Biochemist: The target is the divalent-cation tolerance protein CutA: MATGGSRKYLLFFVTGPEDHMRELARKLVEEKLAACVNLINGIKSTYWWEGKVSEDTESLLIIKTESSKAQELISFVRSNHPYRVPEVIGLEINTGNPEYLNWILESLNIK

The starting antibody Fv, numbered sequentially along each chain, is: VH: EVQLVESGGGLVQPGGSLRLSCAASGFDIYFVFMDWVRQAPGKGLEWVADVYALIGRTIYNQRFKGRFTLSVDRSKNTLYLQMNSLRAEDTAVYYCARSEPKERAFDYWGQGTLVTVSS VL: DIQMTQSPSSLSASVGDRVTITCKASQDITFLLAWYQQKPGKAPKLLIYSGEYLHTGVPSRFSGSGSGTDFTLTISSLQPEDFATYYCQQSSSDTWTFGQGTKVEIK

Folding the sequences together gives this model.
């Protein structure tokens, strides 16, 4: 742990079908697992499938949260996602507007 | 175009072993989930095990722990089920199935191969 | 393991009837449920995935609904080719489980 008492703010990326991603975004905020979720429709995903390179149109969630919610957020996405191995990956936010970062904590009811 | 063909079923005595094969065509099994599902005569469906070879994932139904082993031979595009210590209750039609990962469901099934365990 | 209980175990119906089959999970599985049709001597065929979505090539008379623990498969107007056994299957946990089946017979 780089800073054992430091608060860590996280971005998570989740992809999937638009209808499911819209509903998941709403549920993540309702469950206080995310402070904010952005939905971007119309992304193109390119990957290996059935031994060939395939392309799909999907939607992307950009999820703002805090490190204490990470494990529960990942579990919730796995249980609320149509894919068998869903993309739910996190990045640490190293810097940002301090007032916005504080808003993340308040929105998650973290003290 | 997608086809799954099971083989290797037959009559075996209790305590015996069998190796079932599922030859796949129309896709590369390395990049998908492959499963075995069985059905005893006049009974419902029971999931046996899955494998996703790309990431090295294999999961077994705990009821078969230690007796059944899944493997994949990518060069032959073939899924195997090694069944050991067979019992009469293992008598069933064994289906090979492909799992569509975006549907969490079995979108293609083979015709099945019958395993009969009796003395 | 998550137990899946179907009702009824069997039913008799006439061509043209609306048929409803229910499936209850022993715990919350969200929408992670599939329905299959199996005719005698044949492998199952996928009908519905993720609770309500029709698999490619499935006639629109089939529909799925429900979430959480209670799910329903509906055939809006039963056809002669729909006589079969129907299974629900949860995919919420790593160990997938099926309901015991519902046999639909012609009256």
């Amino acid at each position: 742990m780089a800073t054992g008492g430091s608060r860590k703010y996280l971005l998570f990326f989740v992809t999937g079908p638009e209808d499911h991603m819209r509903e998941l975004a709403r549920k993540l905020v309702e469950e206080k697992l995310a402070a904010c979720v952005n939905l971007i429709n119309g992304i193109k995903s390119t990957y290996w499938w059935e031994g060939k390179v395939s392309e799909d149109t999907e939607s992307l969630l950009i999820i703002k949260t805090e490190s204490s919610k990470a494990q529960e957020l990942i579990s919730f996405v796995r249980s609320n996602h149509p894919y068998r191995v869903p993309e739910v990956i996190g990045l640490e936010i190293n810097t940002g507007n301090p007032e916005y970062l504080n808003w993340i904590l308040e929105s998650l009811n973290i003290k | 175009e997608v086809q799954l063909v099971e083989s290797g079923g037959g009559l075996v005595q209790p305590g015996g072993s069998l190796r079932l094969s599922c030859a796949a065509s129309g896709f590369d099994i390395y990049f998908v989930f492959m499963d075995w599902v069985r059905q005893a005569p006049g009974k419902g469906l029971e999931w046996v095990a899955d494998v996703y070879a790309l990431i090295g994932r294999t999961i077994y139904n705990q009821r078969f722990k230690g007796r059944f082993t899944l493997s994949v031979d990518r060069s032959k595009n073939t899924l195997y089920l090694q069944m050991n210590s067979l019992r009469a209750e293992d008598t069933a039609v064994y289906y090979c199935a492909r799992s569509e990962p975006k549907e969490r469901a079995f979108d293609y099934w083979g015709q099945g191969t019958l395993v009969t365990v009796s003395s | 393991d998550i137990q899946m209980t179907q009702s009824p175990s069997s039913l008799s119906a006439s061509v043209g009837d609306r048929v409803t089959i229910t499936c209850k999970a022993s715990q919350d599985i969200t929408f992670l449920l599939a329905w299959y049709q199996q005719k005698p001597g044949k492998a199952p065929k996928l009908l519905i995935y993720s609770g309500e979505y029709l698999h490619t090539g499935v006639p629109s008379r089939f529909s799925g609904s429900g979430s959480g623990t209670d799910f329903t498969l509906t055939i809006s107007s039963l056809q002669p080719e729909d006589f079969a056994t129907y299974y629900c299957q949860q995919s919420s946990s790593d160990t997938w489980t099926f309901g015991q089946g519902t046999k639909v017979e012609i009256k």

Structural biologist: Nothing here is measured in a lab; structures and outcomes alike are computed predictions.

Biochemist: If heavy E103->M with light T30->K/L32->H were the only difference from the start, would binding stay the same?

Structural biologist: No, it is predicted to increase. In light CDR1, H32 hydrogen-bonds to the backbone of target S79, which leucine only grazed. Light K30 gives up threonine's bond to that backbone and rests against target N80. Heavy 103 stays peripheral. No single replacement can take the credit, and all three carry forward in the new incumbent.

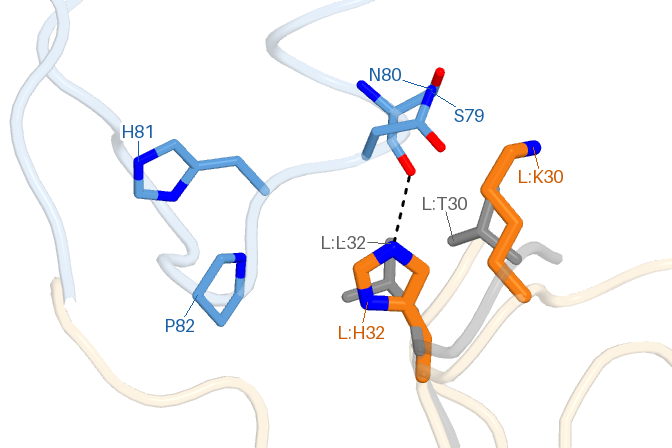
Light L32->H and T30->K beside target S79 to P82, with old side chains gray, new ones orange and target residues blue. Here and below, any dashes link polar atoms that lie close in one sampled model; some don't hold up in repeat predictions, and the text doesn't count them.

Biochemist: Would heavy F33->R/Y52->H/R98->Y/K102->R make the binder better?

Structural biologist: Probably not; it looks worse. Heavy F33 lay against target R84 and V85, and arginine there puts a positive charge beside R84, plausibly repelling it. Heavy H52 loses target V85, and heavy Y98 trades a salt bridge with target E50 for packing on W49. Heavy R102 keeps lysine's salt bridges to target D56 and E58.

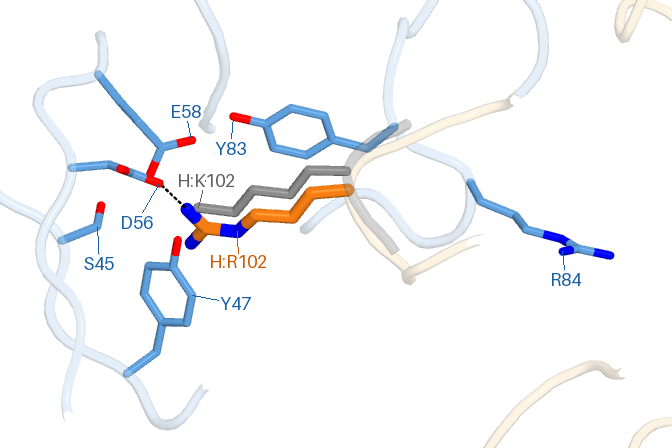
Heavy K102->R with target Y47, D56, E58 and Y83.

Biochemist: What about heavy F31->E/E100->P with light H55->Q/D94->F? Worth it?

Structural biologist: Probably, yes. A gain in binding is predicted. Proline at heavy 100 packs on target W49, as glutamate did, and neighboring heavy P101 now joins it. Proline may stiffen CDR3 against that ring. Heavy E31 just brushes W49, neither light position holds a contact, and heavy D35 loses its salt bridge to target R84, so the contacts explain little. This becomes the incumbent.

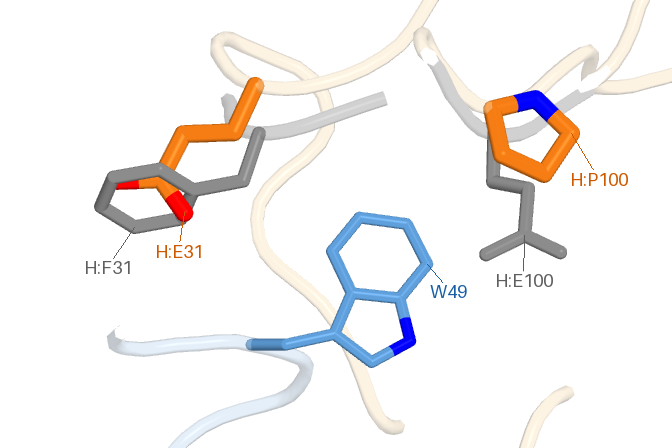
Heavy E100->P and F31->E around target W49.

Biochemist: Good or bad for binding: heavy F27->I with light F31->V/S50->R?

Structural biologist: Bad, and the predicted drop is large. Light F31 spread its ring across target H20, N80, H81 and P82, whereas valine holds none of them. Light R50 gains packing on H20 and P82, and heavy 27 stays marginal. The lost aromatic cover is the likeliest cause.

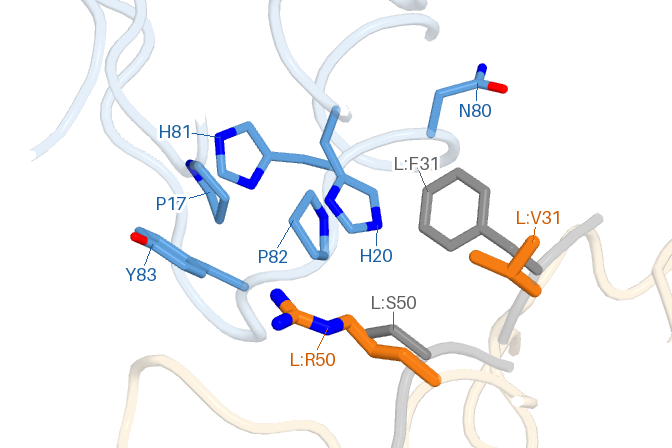
Light F31->V and S50->R near target H20, N80, H81 and P82.

Biochemist: Is heavy K102->L/R104->Y expected to enhance or reduce affinity?

Structural biologist: It is expected to reduce it sharply, and the complex cannot be placed reliably. In the incumbent, heavy K102 pairs with target D56 and E58, while heavy R104 hydrogen-bonds to the backbone of target R78, H81 and Y83. Removing both positive side chains probably leaves CDR3 unanchored.

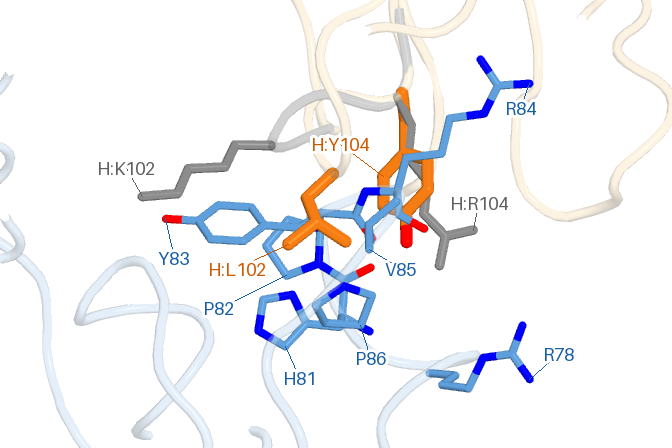
Heavy K102->L and R104->Y laid onto the incumbent's pose, near target R78 and H81 to P86.

Biochemist: If the binder carried heavy T58->I/S99->V, would it bind more strongly?

Structural biologist: Yes, it is predicted to. Heavy 99, in CDR3, exchanges a hydrogen bond to target R84 for packing against it. Arginine has a long hydrocarbon stem, which may suit valine. Heavy K102 also gains packing on target Y47. Heavy 58 has no stable contact either way, though an indirect contribution remains possible. Both replacements enter the incumbent.

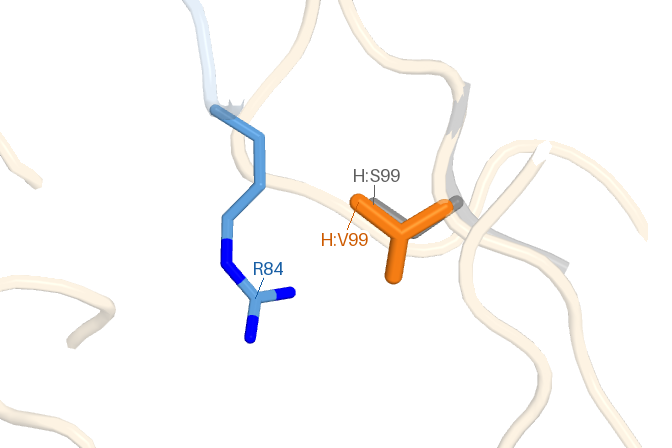
Heavy S99->V beside target R84.

Biochemist: With heavy Y52->F/R104->E and light F31->Y as the only differences, would binding hold steady?

Structural biologist: No, it is predicted to fall steeply. Light Y31 keeps the ring's packing and adds hydrogen bonds to the backbone of target N80 and H81, while heavy F52 loosens on target V85. But heavy E104 loses all of arginine's backbone bonds. Backbone carbonyls need donors, which glutamate lacks, so I suspect that replacement most.

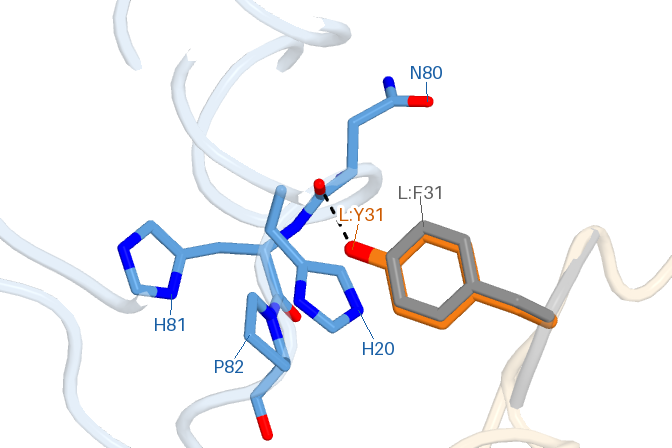
Light F31->Y against target H20, N80, H81 and P82.

Biochemist: Would heavy G26->H/F33->E with light W96->Q be an improvement?

Structural biologist: Probably not; the prediction is worse. Heavy E33 forms a salt bridge with target R84, but heavy D50 loses its own. The packing of heavy F33 and light W96 around R84 largely disappears, and heavy P101 lets go of target V85. Heavy 26 remains marginal. An extra acid seems a poor substitute for those rings.

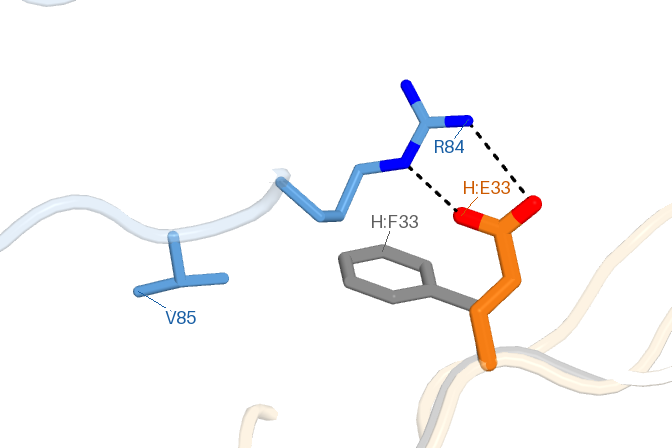
Heavy F33->E beside target R84 and V85.

Biochemist: Is heavy V99->D/K102->F/M103->Q worth making?

Structural biologist: Probably not; binding is predicted to fall. Heavy D99 replaces packing on target R84 with a salt bridge, and heavy 103 stays at the fringe. Heavy F102 lies against target W49 and Y83, but gives up lysine's hydrogen bond to Y47 and its salt bridges to D56 and E58. That plausibly leaves the two acids poorly compensated.

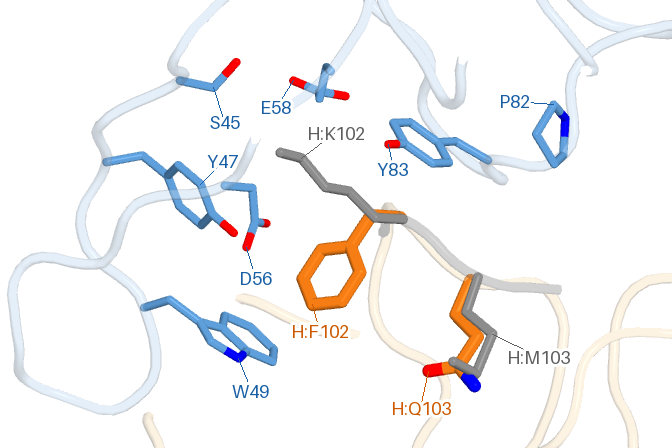
Heavy K102->F and M103->Q with target Y47, W49, D56, E58, P82 and Y83.

Biochemist: Heavy G26->A/R57->G/K102->Y: good or bad?

Structural biologist: Bad, by prediction. Heavy G57 removes a positive charge near target R78 and R84, which ought to help, and heavy A26 hardly reaches the target. Yet heavy Y102 behaves like phenylalanine, packing on target W49 and Y83 while abandoning Y47, D56 and E58. A hydroxyl apparently cannot stand in for the charge.

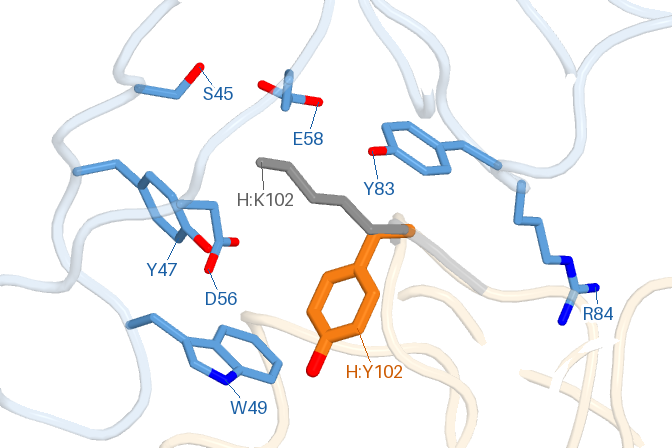
Heavy K102->Y among target Y47, W49, D56, E58 and Y83.

Biochemist: Should heavy Y52->R/K102->H raise or lower affinity?

Structural biologist: It is expected to lower it. Heavy R52 loses tyrosine's packing on target V85. Heavy H102, shorter than lysine and mostly uncharged, settles against target W49 and Y83 without bridging to the acids. Either loss could contribute.

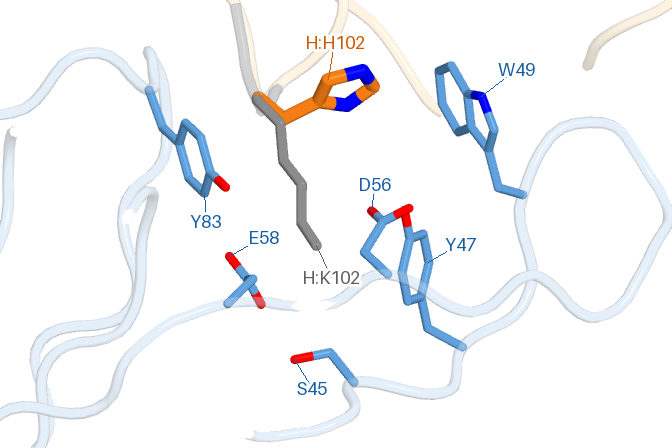
Heavy K102->H with target Y47, W49, D56, E58 and Y83.

Biochemist: Would binding strengthen with heavy F33->I/P101->N/R104->N and light F31->L?

Structural biologist: No, it is predicted to weaken greatly. Light L31 retains phenylalanine's partners, and heavy N101 keeps the backbone bonds to target R84 and V85. However, heavy 101 loses target W49, heavy I33 loses V85, and heavy N104 makes none of arginine's backbone bonds. Asparagine can donate hydrogen bonds, but is probably too short here.

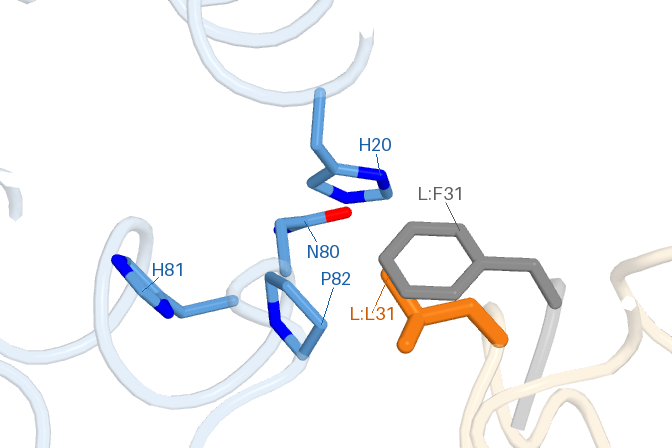
Light F31->L against target H20, N80, H81 and P82.

Biochemist: If heavy E31->D/P100->E/R104->P and light Y53->K were the only changes, would binding be the same?

Structural biologist: No, a large decrease is predicted, with no trustworthy arrangement of the complex. In the incumbent, heavy E31 and P100 pack on target W49, and light Y53 on target H20. Proline at heavy 104 has no donor to replace arginine's and could distort the loop, making it my main suspect.

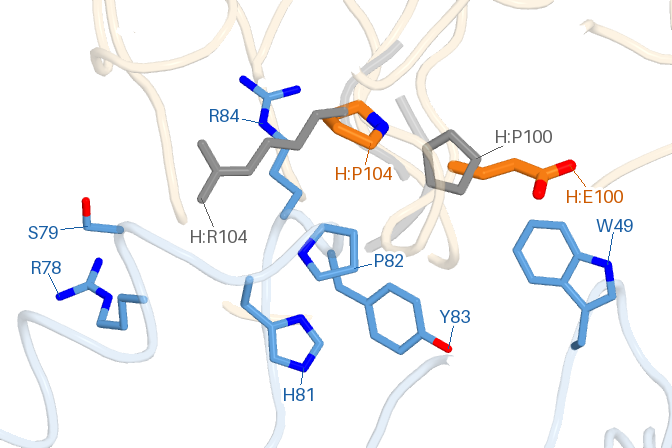
Heavy R104->P and P100->E near target W49, R78 and H81 to R84.

Biochemist: Would heavy E31->K/F33->M/D50->T improve the binder?

Structural biologist: Probably not; it is modelled as worse. Heavy K31 loses glutamate's packing on target W49 and its hydrogen bond to the E50 backbone. Heavy M33 keeps target R84 but not V85, and heavy T50 drops the salt bridge to R84. Each replacement removes something, so the blame cannot be divided.

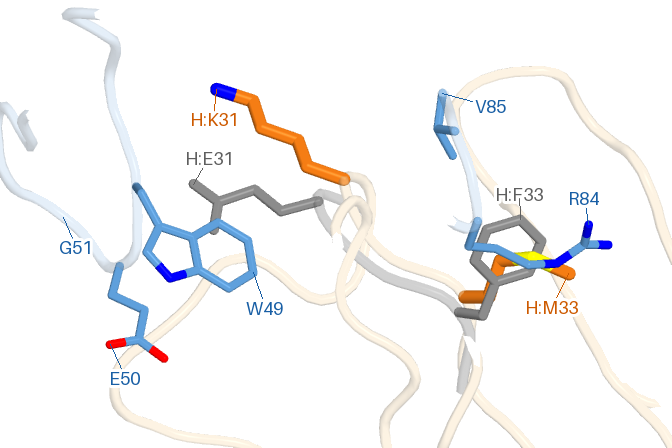
Heavy F33->M and E31->K with target W49, E50, R84 and V85.

Biochemist: And heavy G26->F/F33->Y/K102->R with light S50->Y, are they worth it?

Structural biologist: Probably not; a fall in binding is predicted. Heavy R102 preserves lysine's contacts, and light Y50 adds packing on target H20, P82 and Y83. Against that, heavy Y33 loses target V85, and heavy F27, next to the new F26, loses target E50. The contacts offer no clear explanation.

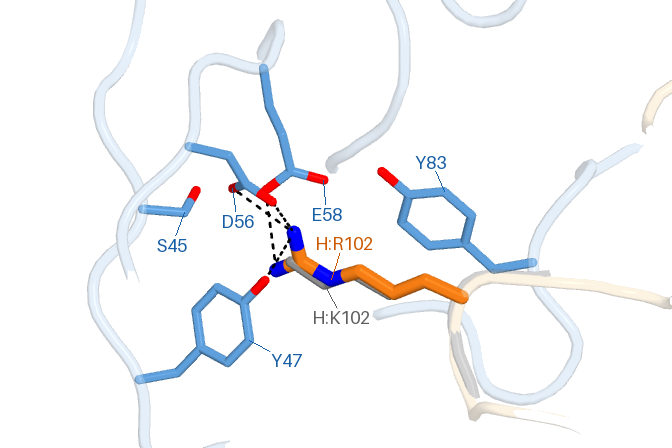
Heavy K102->R with target Y47, D56, E58 and Y83.

Biochemist: Good or bad for binding: heavy R104->K with light L33->V/E52->N/Y53->K?

Structural biologist: Neither, in the prediction, so the incumbent stays. Heavy K104 keeps the backbone bond to target H81 and packs along P82, Y83 and R84, suggesting that a long, positive donor can suffice. Light K53 trades packing on target H20 for a salt bridge with D19, which might mask a small cost. Light 33 and 52 make no lasting contact.

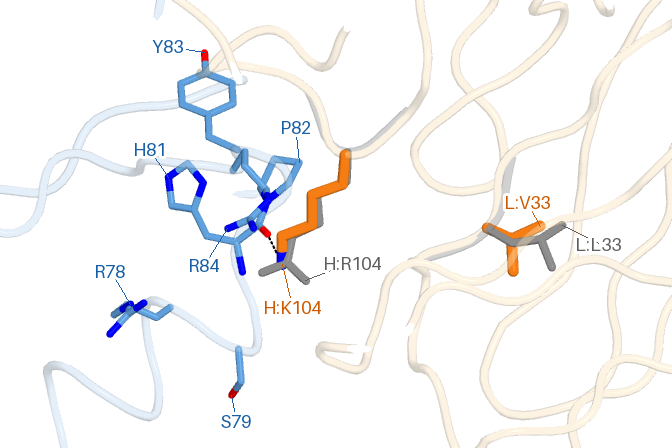
Heavy R104->K and light L33->V, with target R78, S79 and H81 to R84.

Biochemist: Is heavy E31->D with light L33->V/Y53->K/S92->Y expected to enhance or reduce affinity?

Structural biologist: It is expected to do neither. Light K53 again bridges to target D19, light Y92 skims target S79, and light V33 stays out of contact. The shorter heavy D31 loses the bond to target E50 and only grazes W49. Gains and losses may cancel, or these edge contacts may matter little.

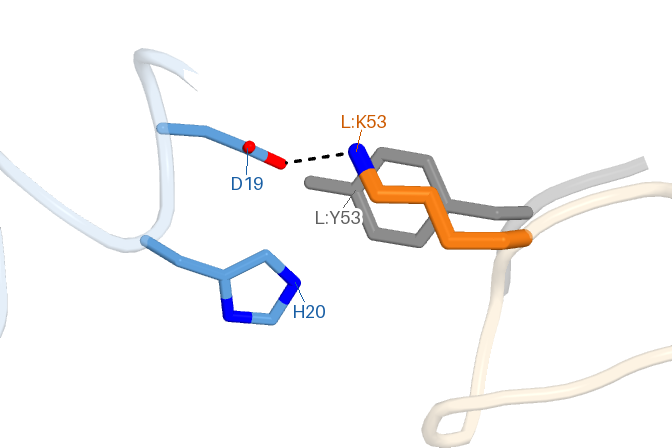
Light Y53->K beside target D19 and H20.

Biochemist: If the binder carried heavy R104->Y and light K30->L, would binding get stronger?

Structural biologist: No, it is predicted to weaken drastically, with no dependable binding mode. Light K30 had only packed on target N80, whereas heavy R104 held three backbone positions. Tyrosine's bulky ring and lone hydroxyl probably cannot reproduce that, even with heavy K102 still present.

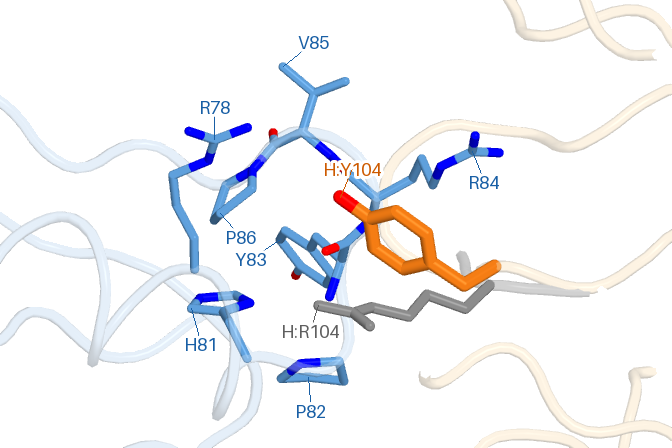
Heavy R104->Y laid onto the incumbent's pose, near target R78 and H81 to P86.

Biochemist: Which design comes out best overall?

Structural biologist: The incumbent, with heavy F31->E/T58->I/S99->V/E100->P/E103->M and light T30->K/L32->H/H55->Q/D94->F. Its modelled interface is confident, and it is predicted to bind far better than the start. Its sequence is: VH: EVQLVESGGGLVQPGGSLRLSCAASGFDIYEVFMDWVRQAPGKGLEWVADVYALIGRIIYNQRFKGRFTLSVDRSKNTLYLQMNSLRAEDTAVYYCARVPPKMRAFDYWGQGTLVTVSS VL: DIQMTQSPSSLSASVGDRVTITCKASQDIKFHLAWYQQKPGKAPKLLIYSGEYLQTGVPSRFSGSGSGTDFTLTISSLQPEDFATYYCQQSSSFTWTFGQGTKVEIK

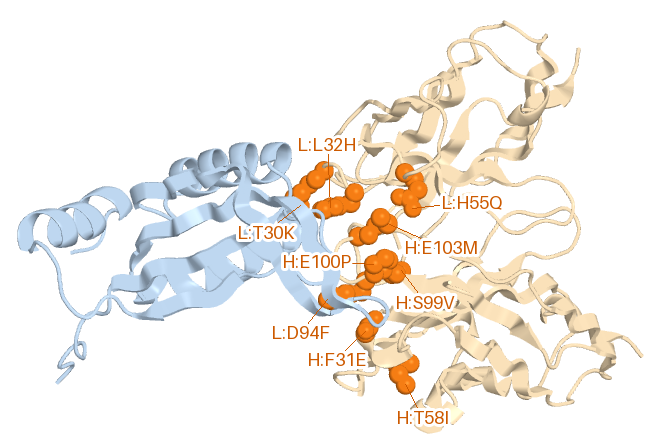
The whole final complex, target pale blue and binder pale orange, with side chains that differ from the start as orange spheres.

Biochemist: So what does this target want from a binder?

Structural biologist: The predictions favor two long, positive side chains in heavy CDR3, though every replacement came in combination. Heavy 104 donates hydrogen bonds to the target backbone at R78, H81 and Y83; arginine suits it and lysine appears tolerated. Heavy 102 is best left as lysine, facing target Y47, D56 and E58; arginine keeps those contacts but appears only in poorer designs.

Around these, the predictions favor close packing: heavy P100 and P101 on target W49, heavy F33 and Y52 on V85, and light F31 across H20 and N80 to P82. Target R84 seems best served by heavy F33, heavy V99 and light W96, with a salt bridge from heavy D50. Light 53 looks more permissive.

They argue against neutral or acidic residues at heavy 104, uncharged ones at heavy 102, a small side chain at light 31, and trading the packing around target R84 for more charge.